Reading an antibody interface with a Trinickia symbiotica monooxygenase

The starting design is an antibody Fv that sits across helices and strands of its target, the antibiotic biosynthesis monooxygenase of Trinickia symbiotica. Every structure and every verdict on binding here comes from computation, with no experimental measurement behind it.

Target: MNNSLLNYTVLVEFRIKPEGLAKFESLAAEAAQVSVANEPGCQRYDILHDRNDPCRVLLYEIYADEEAFNAHLDASHTKSFLAAIKDLVESQKKGQRLVRIGANGKDV

Starting design: VH: EVQLVESGGGVVQPGGSLRLSCVASGFTSNKQPSNWVRQAPGKGLEWVAFVRYGSKSRYYAESVRGRFTISRDDSKNTVFLQMDSLRPEDTAIYYCAKNPGGSGGYGGVSDLEHWGQGTLVTVSS VL: QSALTQPASVSGSPGQSITISCTGTTSDVGGFFFASWYQQHPGKAPKAIIFDVDKRASGISNRFSGSKFGNTASLTISGLQAEDEADYYCAADANIDGVLFGGGTKVTVL

A model of the two together, with the target as the first chain:
């Protein structure tokens, strides 16, 4: 097993109120950019939505280890993001903590 | 089997100090977020403090901020609560509580899966 | 004033179903209301009953169930038994860094 596959992966699902979707996407894009740029341990932060339901949004995040994810949670930009979306979210499923046991892809 | 055992409670005068310990056993890892929750006689539950594994940040209820310090020694599976400048209002049973593995972020900070038996702190003259 | 509002008491007869409500404000919980529930018998530590609105903790009877509508979570105890007489607390995340408890509900079995 390649040790790089033991990183700390997080998957979060939101249902966004339709009237808040544009604002949520803008805030999430900023949170993603700042996290990757400013957190040495944030390796990836993708924002996804269901092809048939844009209000079902997922965040796919990869951190070097659990300490890096905990640093992300403590970061002021993360706290600001979560505070700003509080009234835009209809519901959230709890974040899942995952081990990535295989990773293949092309850098595009 | 999972156990959390608190110790260090006792009787102390106002302005005094106590240090509580919570020793964990039976967990498959020492990485669970950890909490202190207190309950004054005849009252409800009040969250006191929280710390994540590997974090330099500590979180406190406003009622104890500046007087209490939570810390953890993961090599000994132990969580501490240093209580300084104690007041009669701090009289309570203090419980150690831990979140499930893989929780404590993006929801679930309030999921207090495991609880200790509590240790009594009495602040009186 | 508690950020999560529960009734002070609820009573029922053996075999009946009772429901305990827990209401948060939008400003305190927003869209992040993951209600959890704790049972506490006199002189005992709290015990987890329900996480994530409706997921029973390990070893908890299916007589306990949870639900949510809007900013109100509910704990339902069906087939009420004498041993269910206890205090019940709901809780929710205060943000990523803290916990809100309800004021507690005393359940009395008549």
């Amino acid at each position: 097993m390649n040790n790089s596959l033991l990183n700390y992966t997080v998957l979060v699902e939101f249902r966004i109120k339709p009237e808040g979707l544009a604002k949520f996407e803008s805030l999430a894009a900023e949170a993603a950019q700042v996290s990757v740029a400013n957190e040495p341990g944030c390796q990836r932060y993708d924002i996804l939505h269901d092809r048939n339901d844009p209000c079902r949004v997922l965040l796919y995040e990869i951190y070097a280890d659990e300490e890096a994810f905990n640093a992300h949670l403590d970061a002021s930009h993360t706290k600001s993001f979560l505070a700003a979306i509080k009234d835009l979210v209809e519901s959230q499923k709890k974040g899942q903590r995952l081990v990535r046991i295989g990773a293949n892809g092309k850098d595009v | 089997e999972v156990q959390l055992v608190e110790s260090g409670g006792g009787v102390v005068q106002p302005g005094g100090s106590l240090r509580l310990s919570c020793v964990a056993s039976g967990f498959t890892s020492n990485k669970q977020p950890s909490n202190w929750v207190r309950q004054a006689p005849g009252k409800g539950l009040e969250w006191v403090a929280f710390v994540r594994y590997g974090s330099k940040s500590r979180y406190y209820a406003e009622s104890v901020r500046g007087r209490f310090t939570i810390s953890r020694d993961d090599s000994k599976n132990t969580v501490f609560l240093q209580m300084d400048s104690l007041r009669p209002e701090d009289t309570a049973i203090y419980y150690c509580a831990k979140n499930p593995g893989g929780s404590g972020g993006y929801g679930g900070v309030s999921d207090l899966e495991h609880w200790g038996q509590g240790t009594l702190v009495t602040v009186s003259s | 004033q508690s950020a999560l509002t529960q009734p002070a008491s609820v009573s029922g007869s053996p075999g009946q179903s009772i429901t305990i409500s827990c209401t948060g404000t939008t400003s305190d919980v927003g869209g992040f209301f993951f209600a959890s529930w704790y049972q506490q018998h006199p002189g005992k530590a709290p015990k987890a009953i329900i996480f994530d609105v409706d997921k029973r903790a390990s070893g908890i009877s299916n007589r306990f169930s949870g639900s949510k509508f809007g900013n109100t979570a509910s704990l339902t105890i069906s087939g009420l038994q004498a041993e269910d007489e206890a205090d019940y607390y709901c809780a929710a995340d205060a943000n990523i860094d803290g916990v809100l408890f309800g004021g507690g509900t005393k359940v009395t079995v008549l």

Numbering runs sequentially along each chain, and residues not marked heavy-chain or light-chain are the target's. At the centre, heavy-chain Tyr106 reaches from CDR-H3 into a pocket lined by Val10, Val12, Glu61, Phe69 and Leu82. On the helical side, heavy-chain Arg52, Ser55 and Tyr59 converge on Asp74. On the strand side, light-chain Phe34 lies along Gln92, Lys93 and Lys94, and heavy-chain Asp111 forms a salt bridge with Lys94. Each trial is compared with the baseline, the best design so far, and substitutions carry forward only when they improve on it.

1. Heavy-chain Ser103 only grazes Arg97. Is S103G enhancing, neutral or detrimental for affinity? Neutral, by prediction, so the baseline stands. Glycine grazes Arg97 just as serine does, which suggests that the hydroxyl contributes little.

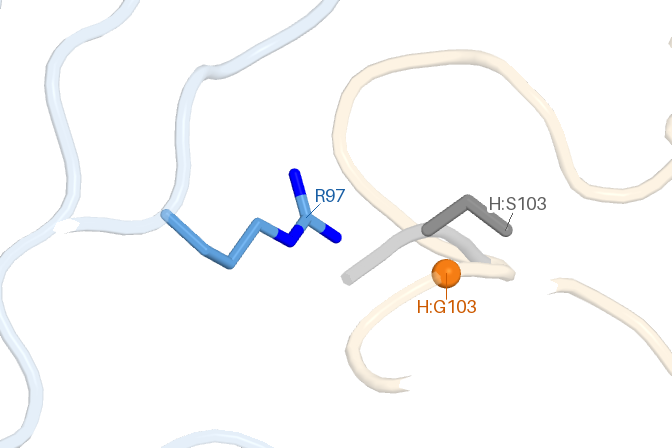
Heavy-chain S103G beside Arg97, with the old side chain gray, the new one orange and target residues blue. These views use one predicted model apiece and draw its polar contacts as dashes; a bond that most other predictions lack is treated as absent in the text.

2. Heavy-chain Gly101 has no stable contact, while light-chain Gly31 brushes Lys86 and the stretch from Val89 to Gln92. Does a variant with heavy-chain G101R and light-chain G31K retain, exceed or fall short of the baseline's binding? It is predicted to exceed it, and both substitutions carry forward. The arginine forms a salt bridge with Glu66, the lysine only skims Val89, and the backbone of heavy-chain Gly104 gains a hydrogen bond to Arg97, though bonds to His72 and Lys86 disappear elsewhere. The new charge pair is a plausible cause, but neither substitution is tested alone.

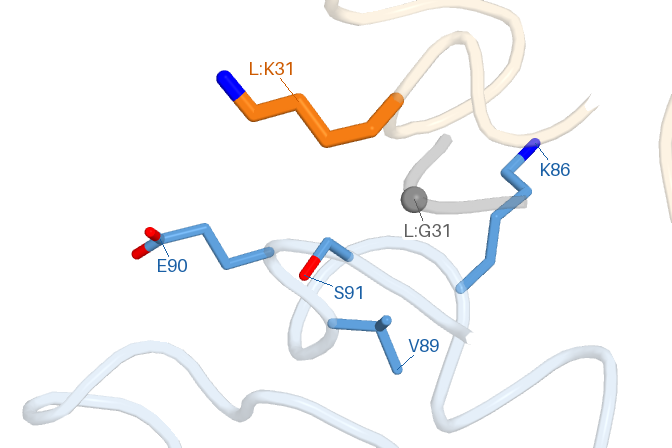
Light-chain G31K with Lys86, Val89, Glu90 and Ser91.

3. Heavy-chain Gly107 lightly touches Gln92 and Lys94. How would G107P change engagement with the target? It weakens the modelled engagement and is dropped. Proline adds only a faint touch on Gly95, while heavy-chain Gly104 loses its bond to Arg97 and heavy-chain Tyr106 leaves Val10. The proline ring restricts the backbone, which may disturb how the neighbouring tyrosine sits.

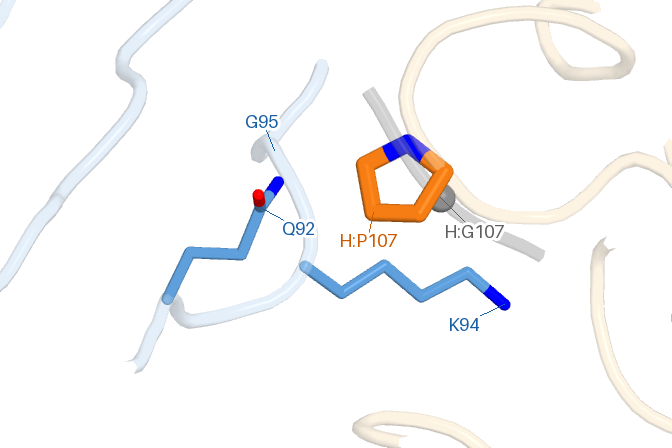
Heavy-chain G107P with Gln92, Lys94 and Gly95.

4. Heavy-chain Gly105 skims Leu73 and Leu82, and light-chain Phe34 rests on Gln92, Lys93 and Lys94. Is heavy-chain G105W with light-chain F34W harmful or helpful? Very harmful, according to the prediction, and neither is kept. Heavy-chain Trp105 presses against Val12, Glu61, Phe69, Leu73 and Leu82, while heavy-chain Tyr106 loses Val10 and light-chain Trp34 lacks the Lys93 contact. Two large rings may be competing for one pocket, although either substitution could contribute.

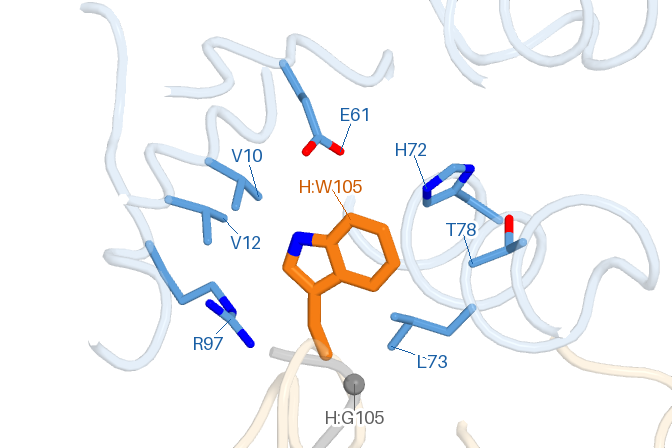
Heavy-chain G105W among Val10, Val12, Glu61, His72 and Leu73.

5. Heavy-chain Gly102 makes a backbone hydrogen bond to Arg97. What is the expected effect of G102D? It is expected to enhance binding, and it joins the baseline. Aspartate keeps that bond and also lies against Arg97. It comes close to the similarly charged Glu66, but contact with the positive arginine probably outweighs the repulsion.

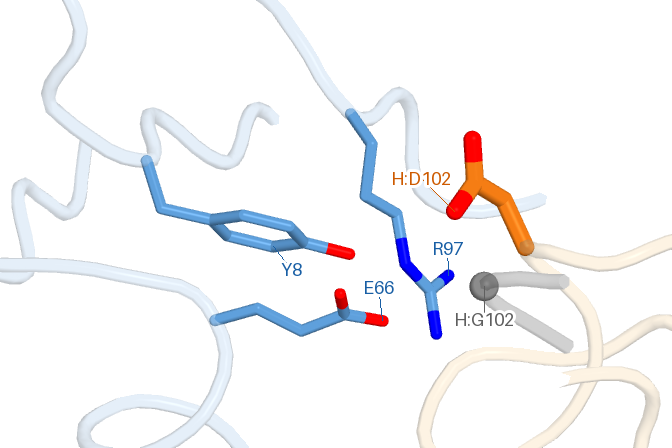
Heavy-chain G102D with Tyr8, Glu66 and Arg97.

6. Neither heavy-chain Glu113 nor light-chain Asp97 has a lasting contact with the target. How should we classify heavy-chain E113D with light-chain D97S? As detrimental to predicted affinity, so the baseline stays. The new residues make no lasting contact either, and heavy-chain Arg52 even gains a hydrogen bond to Asn70. The contacts do not explain this result.

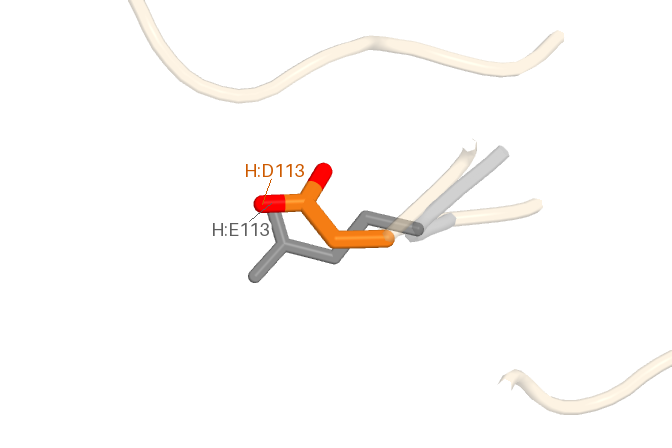
Heavy-chain E113D, with no target residue near enough to draw.

7. Heavy-chain Asn99 has no regular partner, and heavy-chain Asp102 holds Arg97. Light-chain Lys31 now rests on Val89 and Glu90, near Lys17, and bonds backbone to backbone with Gln92. Do heavy-chain N99D and D102G with light-chain K31S retain, exceed or fall short of baseline binding? They fall far short in the prediction and are discarded. Heavy-chain Asp99 finds no partner, heavy-chain Gly102 merely brushes Arg97, and light-chain Ser31 just reaches Lys86. Giving up two footholds probably matters, but the three effects cannot be separated.

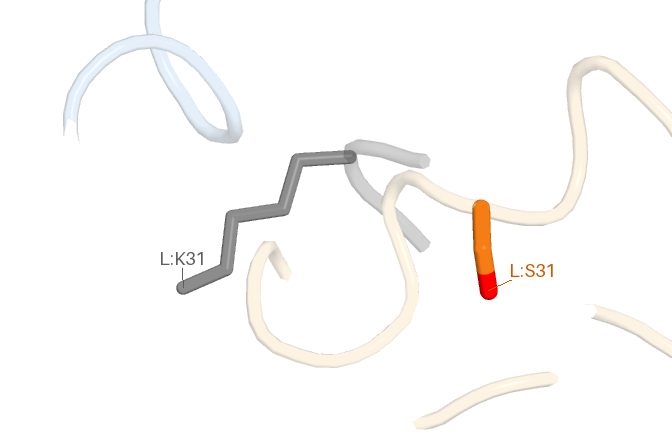
Light-chain K31S, with the old binder laid onto the new pose and no target residue near enough to draw.

8. Heavy-chain Arg52 leans on Leu73 and forms a salt bridge with Asp74, heavy-chain Lys56 bonds to Asp74 through its backbone, and heavy-chain Gly107 grazes Gln92 and Lys94. How would R52L, K56R and G107S together change engagement? They greatly weaken predicted engagement and are set aside. No reliable bound arrangement emerges, so new contacts cannot be read. Leucine cannot pair with the charge of Asp74, which is one possible cause.

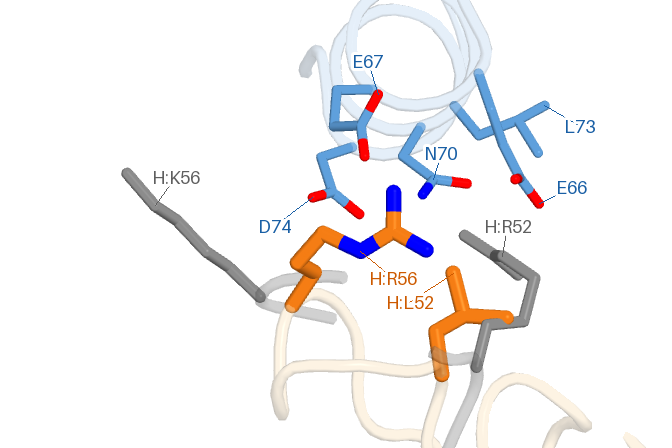
Heavy-chain R52L and K56R laid onto the earlier design's pose, with Asn70, Leu73 and Asp74.

9. Heavy-chain Tyr106 fills the pocket and bonds to Glu61, Gln92 and Gly95. Heavy-chain Gly108 skims Lys94, and light-chain Lys31 contacts Val89, Glu90 and Gln92. Are heavy-chain Y106Q and G108R with light-chain K31N harmful or helpful? Severely harmful, the computation suggests, and the baseline holds. The variant cannot be placed on the target with confidence. Glutamine lacks the ring that suits this largely hydrophobic pocket, and arginine could repel Lys94, but neither explanation is isolated.

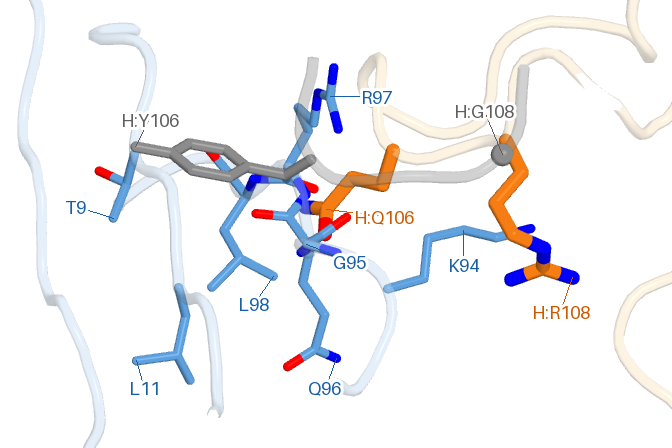
Heavy-chain Y106Q and G108R laid onto the earlier design's pose, with Lys94, Gly95, Gln96 and Arg97.

10. Heavy-chain Arg52 pairs with Asp74, heavy-chain Ser57 hydrogen-bonds to Asp74 and Lys79, and light-chain Phe34 covers Gln92 to Lys94. In short, what should we expect of heavy-chain R52M and S57W with light-chain F34D? They are expected to diminish binding sharply, and none is kept. The placement is too uncertain to assign contacts. Removing a charge, a hydroxyl and an aromatic face at once plausibly loosens both sides of the interface.

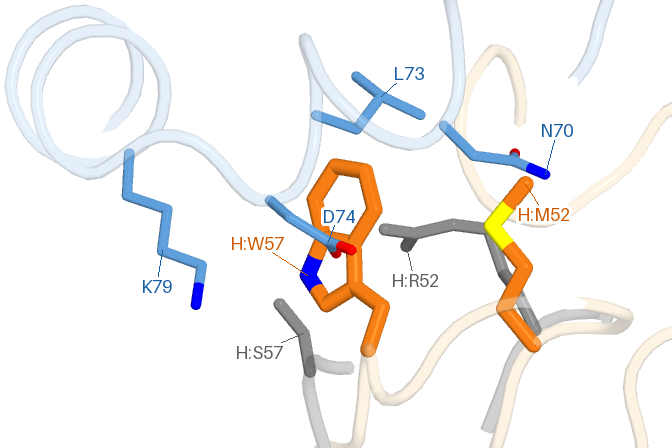
Heavy-chain S57W and R52M laid onto the earlier design's pose, with Asn70, Leu73, Asp74 and Lys79.

11. Heavy-chain Val109 makes no persistent target contact. Is V109P enhancing, neutral or detrimental? Detrimental to computed affinity, leaving the baseline unchanged. Proline makes no persistent contact either, yet CDR-H2 rearranges its bonds: heavy-chain Lys56 and Ser57 lose hydrogen bonds to Asp74, while heavy-chain Tyr59 gains one. The effect seems indirect, perhaps through loop shape.

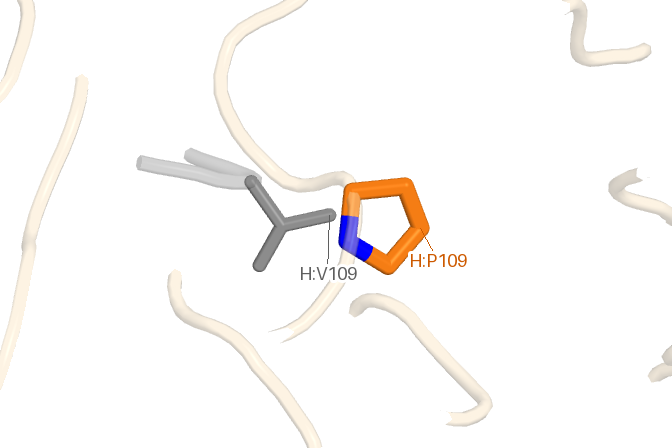
Heavy-chain V109P, with no target residue near enough to draw.

12. Heavy-chain Val109 and light-chain Asp97 and Gly98 all lack stable target contacts. Does heavy-chain V109P with light-chain D97S and G98S retain, exceed or fall short of baseline binding? It exceeds it in the prediction, and all three carry forward. Only light-chain Ser97 reaches the target, faintly, at Asp74. Elsewhere, heavy-chain Tyr53 settles against Glu67, alongside CDR-H2 shifts resembling those in trial 11. Light-chain G98S is the only substitution not already seen in a losing variant, but it could act either alone or through the combination. The contacts offer no clear explanation.

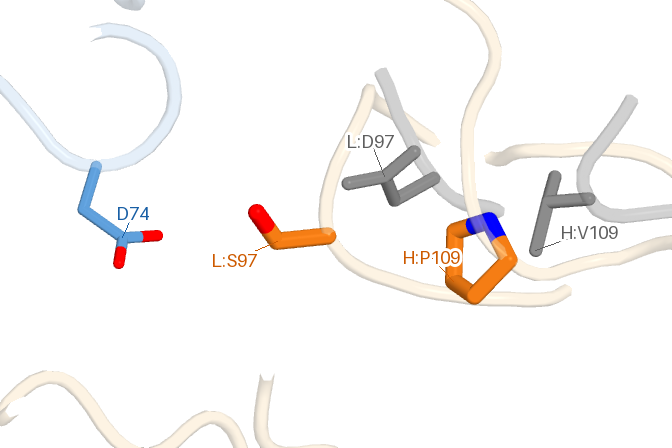
Light-chain D97S and heavy-chain V109P, with Asp74.

13. Heavy-chain Gly105 now shares a backbone-to-backbone hydrogen bond with Lys94. How would G105W alone change engagement? It weakens modelled engagement greatly and is rejected. Tryptophan trades that bond for contact with Val12, Glu61 and Phe69, and heavy-chain Tyr106 loses Phe69. Light-chain Phe33 also comes away from Ser91 and Gln92. Here the substitution is isolated, and its bulk probably intrudes on space the tyrosine already uses well.

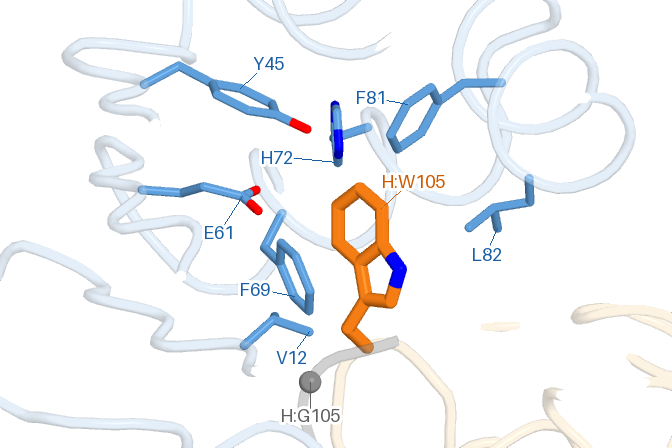
Heavy-chain G105W among Val12, Tyr45, Glu61, Phe69 and His72.

14. Heavy-chain Asp102 now bonds to Tyr8 as well as resting on Arg97, and heavy-chain Gly105 bonds to Lys94. Is D102G with G105L harmful or helpful? Very harmful, by prediction, so both are dropped. The restored glycine makes a backbone bond to Arg97, while leucine meets Val10, Val12 and Phe69, and heavy-chain Tyr106 loses its hold on His72. Crowding of the pocket again fits, though removing the aspartate may add to the cost.

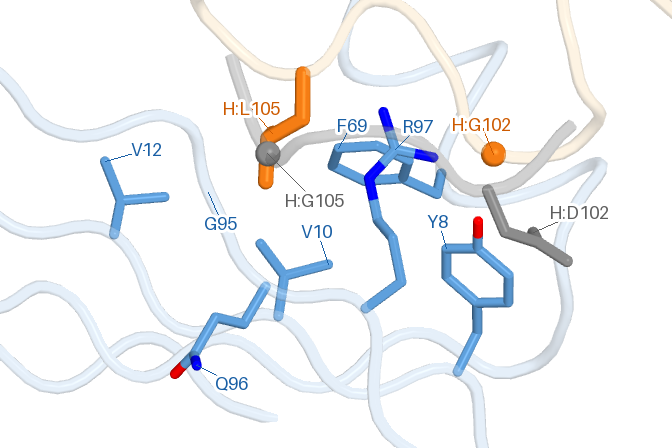
Heavy-chain G105L and D102G with Tyr8, Val10, Val12, Phe69 and Arg97.

15. Heavy-chain Arg52 lies against Asn70 and Leu73 and pairs with Asp74, while heavy-chain Gly105 holds the backbone of Lys94. What is the expected effect of R52F with G105L? Binding is expected to diminish steeply, and the baseline remains. There is no trustworthy pose to inspect. Phenylalanine cannot form the salt bridge and leucine may crowd the pocket, so either or both could be responsible.

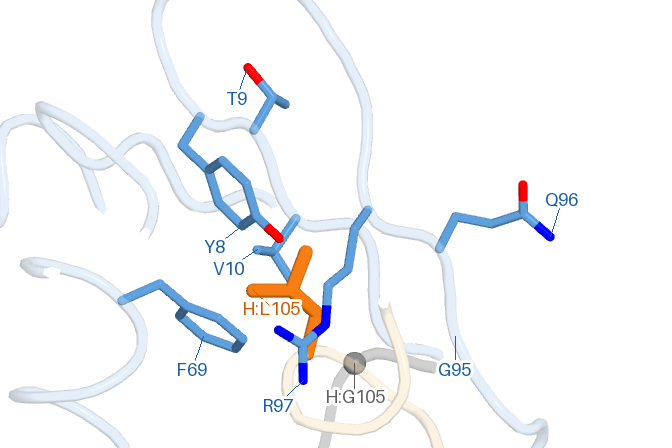
Heavy-chain G105L laid onto the earlier design's pose, with Tyr8, Val10, Phe69 and Arg97.

16. Heavy-chain Arg52 has those same contacts with Asn70, Leu73 and Asp74. Is R52K enhancing, neutral or detrimental? Strongly detrimental to predicted affinity, and it is not adopted. Lysine keeps none of these contacts and ends up near the similarly charged Arg97, while heavy-chain Ser57 and Tyr59 lose their packing against Asp74. Positive charge alone appears insufficient, and the site probably depends on arginine's reach and its flat guanidinium group, which can donate several hydrogen bonds.

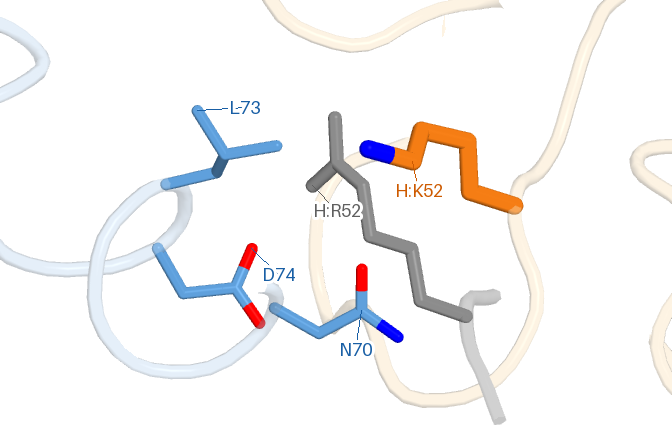
Heavy-chain R52K with Asn70, Leu73 and Asp74.

The best design overall comes from trial 12 and carries heavy-chain G101R, G102D and V109P with light-chain G31K, D97S and G98S. It is predicted to bind far better than the starting design, and its interface is modelled with confidence.

Final design: VH: EVQLVESGGGVVQPGGSLRLSCVASGFTSNKQPSNWVRQAPGKGLEWVAFVRYGSKSRYYAESVRGRFTISRDDSKNTVFLQMDSLRPEDTAIYYCAKNPRDSGGYGGPSDLEHWGQGTLVTVSS VL: QSALTQPASVSGSPGQSITISCTGTTSDVGKFFFASWYQQHPGKAPKAIIFDVDKRASGISNRFSGSKFGNTASLTISGLQAEDEADYYCAADANISSVLFGGGTKVTVL

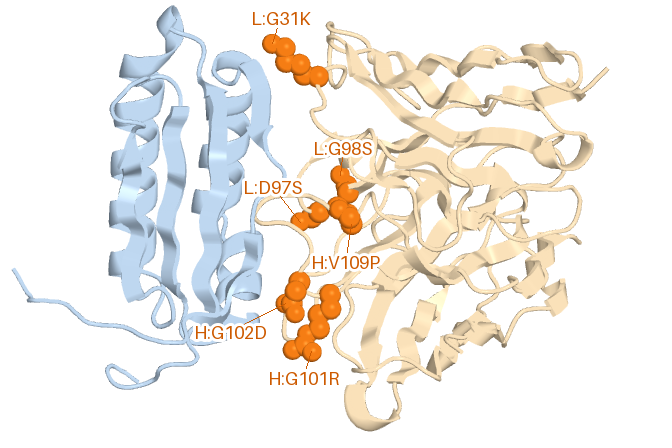
The whole final complex, with the target pale blue, the binder pale orange and side chains that differ from the start as orange spheres.

What, then, does this target want from a binder? At the centre, the predictions favor tyrosine at heavy-chain 106, with its ring against Val12, Phe69, Leu73 and Leu82 and hydrogen bonds to Glu61 and His72, although it is never replaced on its own. They favor glycines on either side of it. Nearby, they favor aspartate at heavy-chain 102 for Arg97 and Tyr8, and probably arginine at heavy-chain 101 for Glu66.

On the helical side, the predictions favor arginine specifically at heavy-chain 52, with the hydroxyls of heavy-chain Ser55 and Tyr59 joining it around Asp74 and the hydrophobic light-chain Ile96 covering Leu73 and Leu82. On the strand side, the favored design lays light-chain Phe33 and Phe34 along the stretch from Val89 to Lys94 and meets Lys94 with heavy-chain Asp111 and light-chain Asp52, while light-chain Lys31 pairs with Asp87. These supporting contacts are not tested individually.

The predictions argue against bulk at heavy-chain 105, proline at heavy-chain 107 and even a conservative lysine at heavy-chain 52. They support proline at heavy-chain 109 only in the company of the serines at light-chain 97 and 98, so those three are best carried together.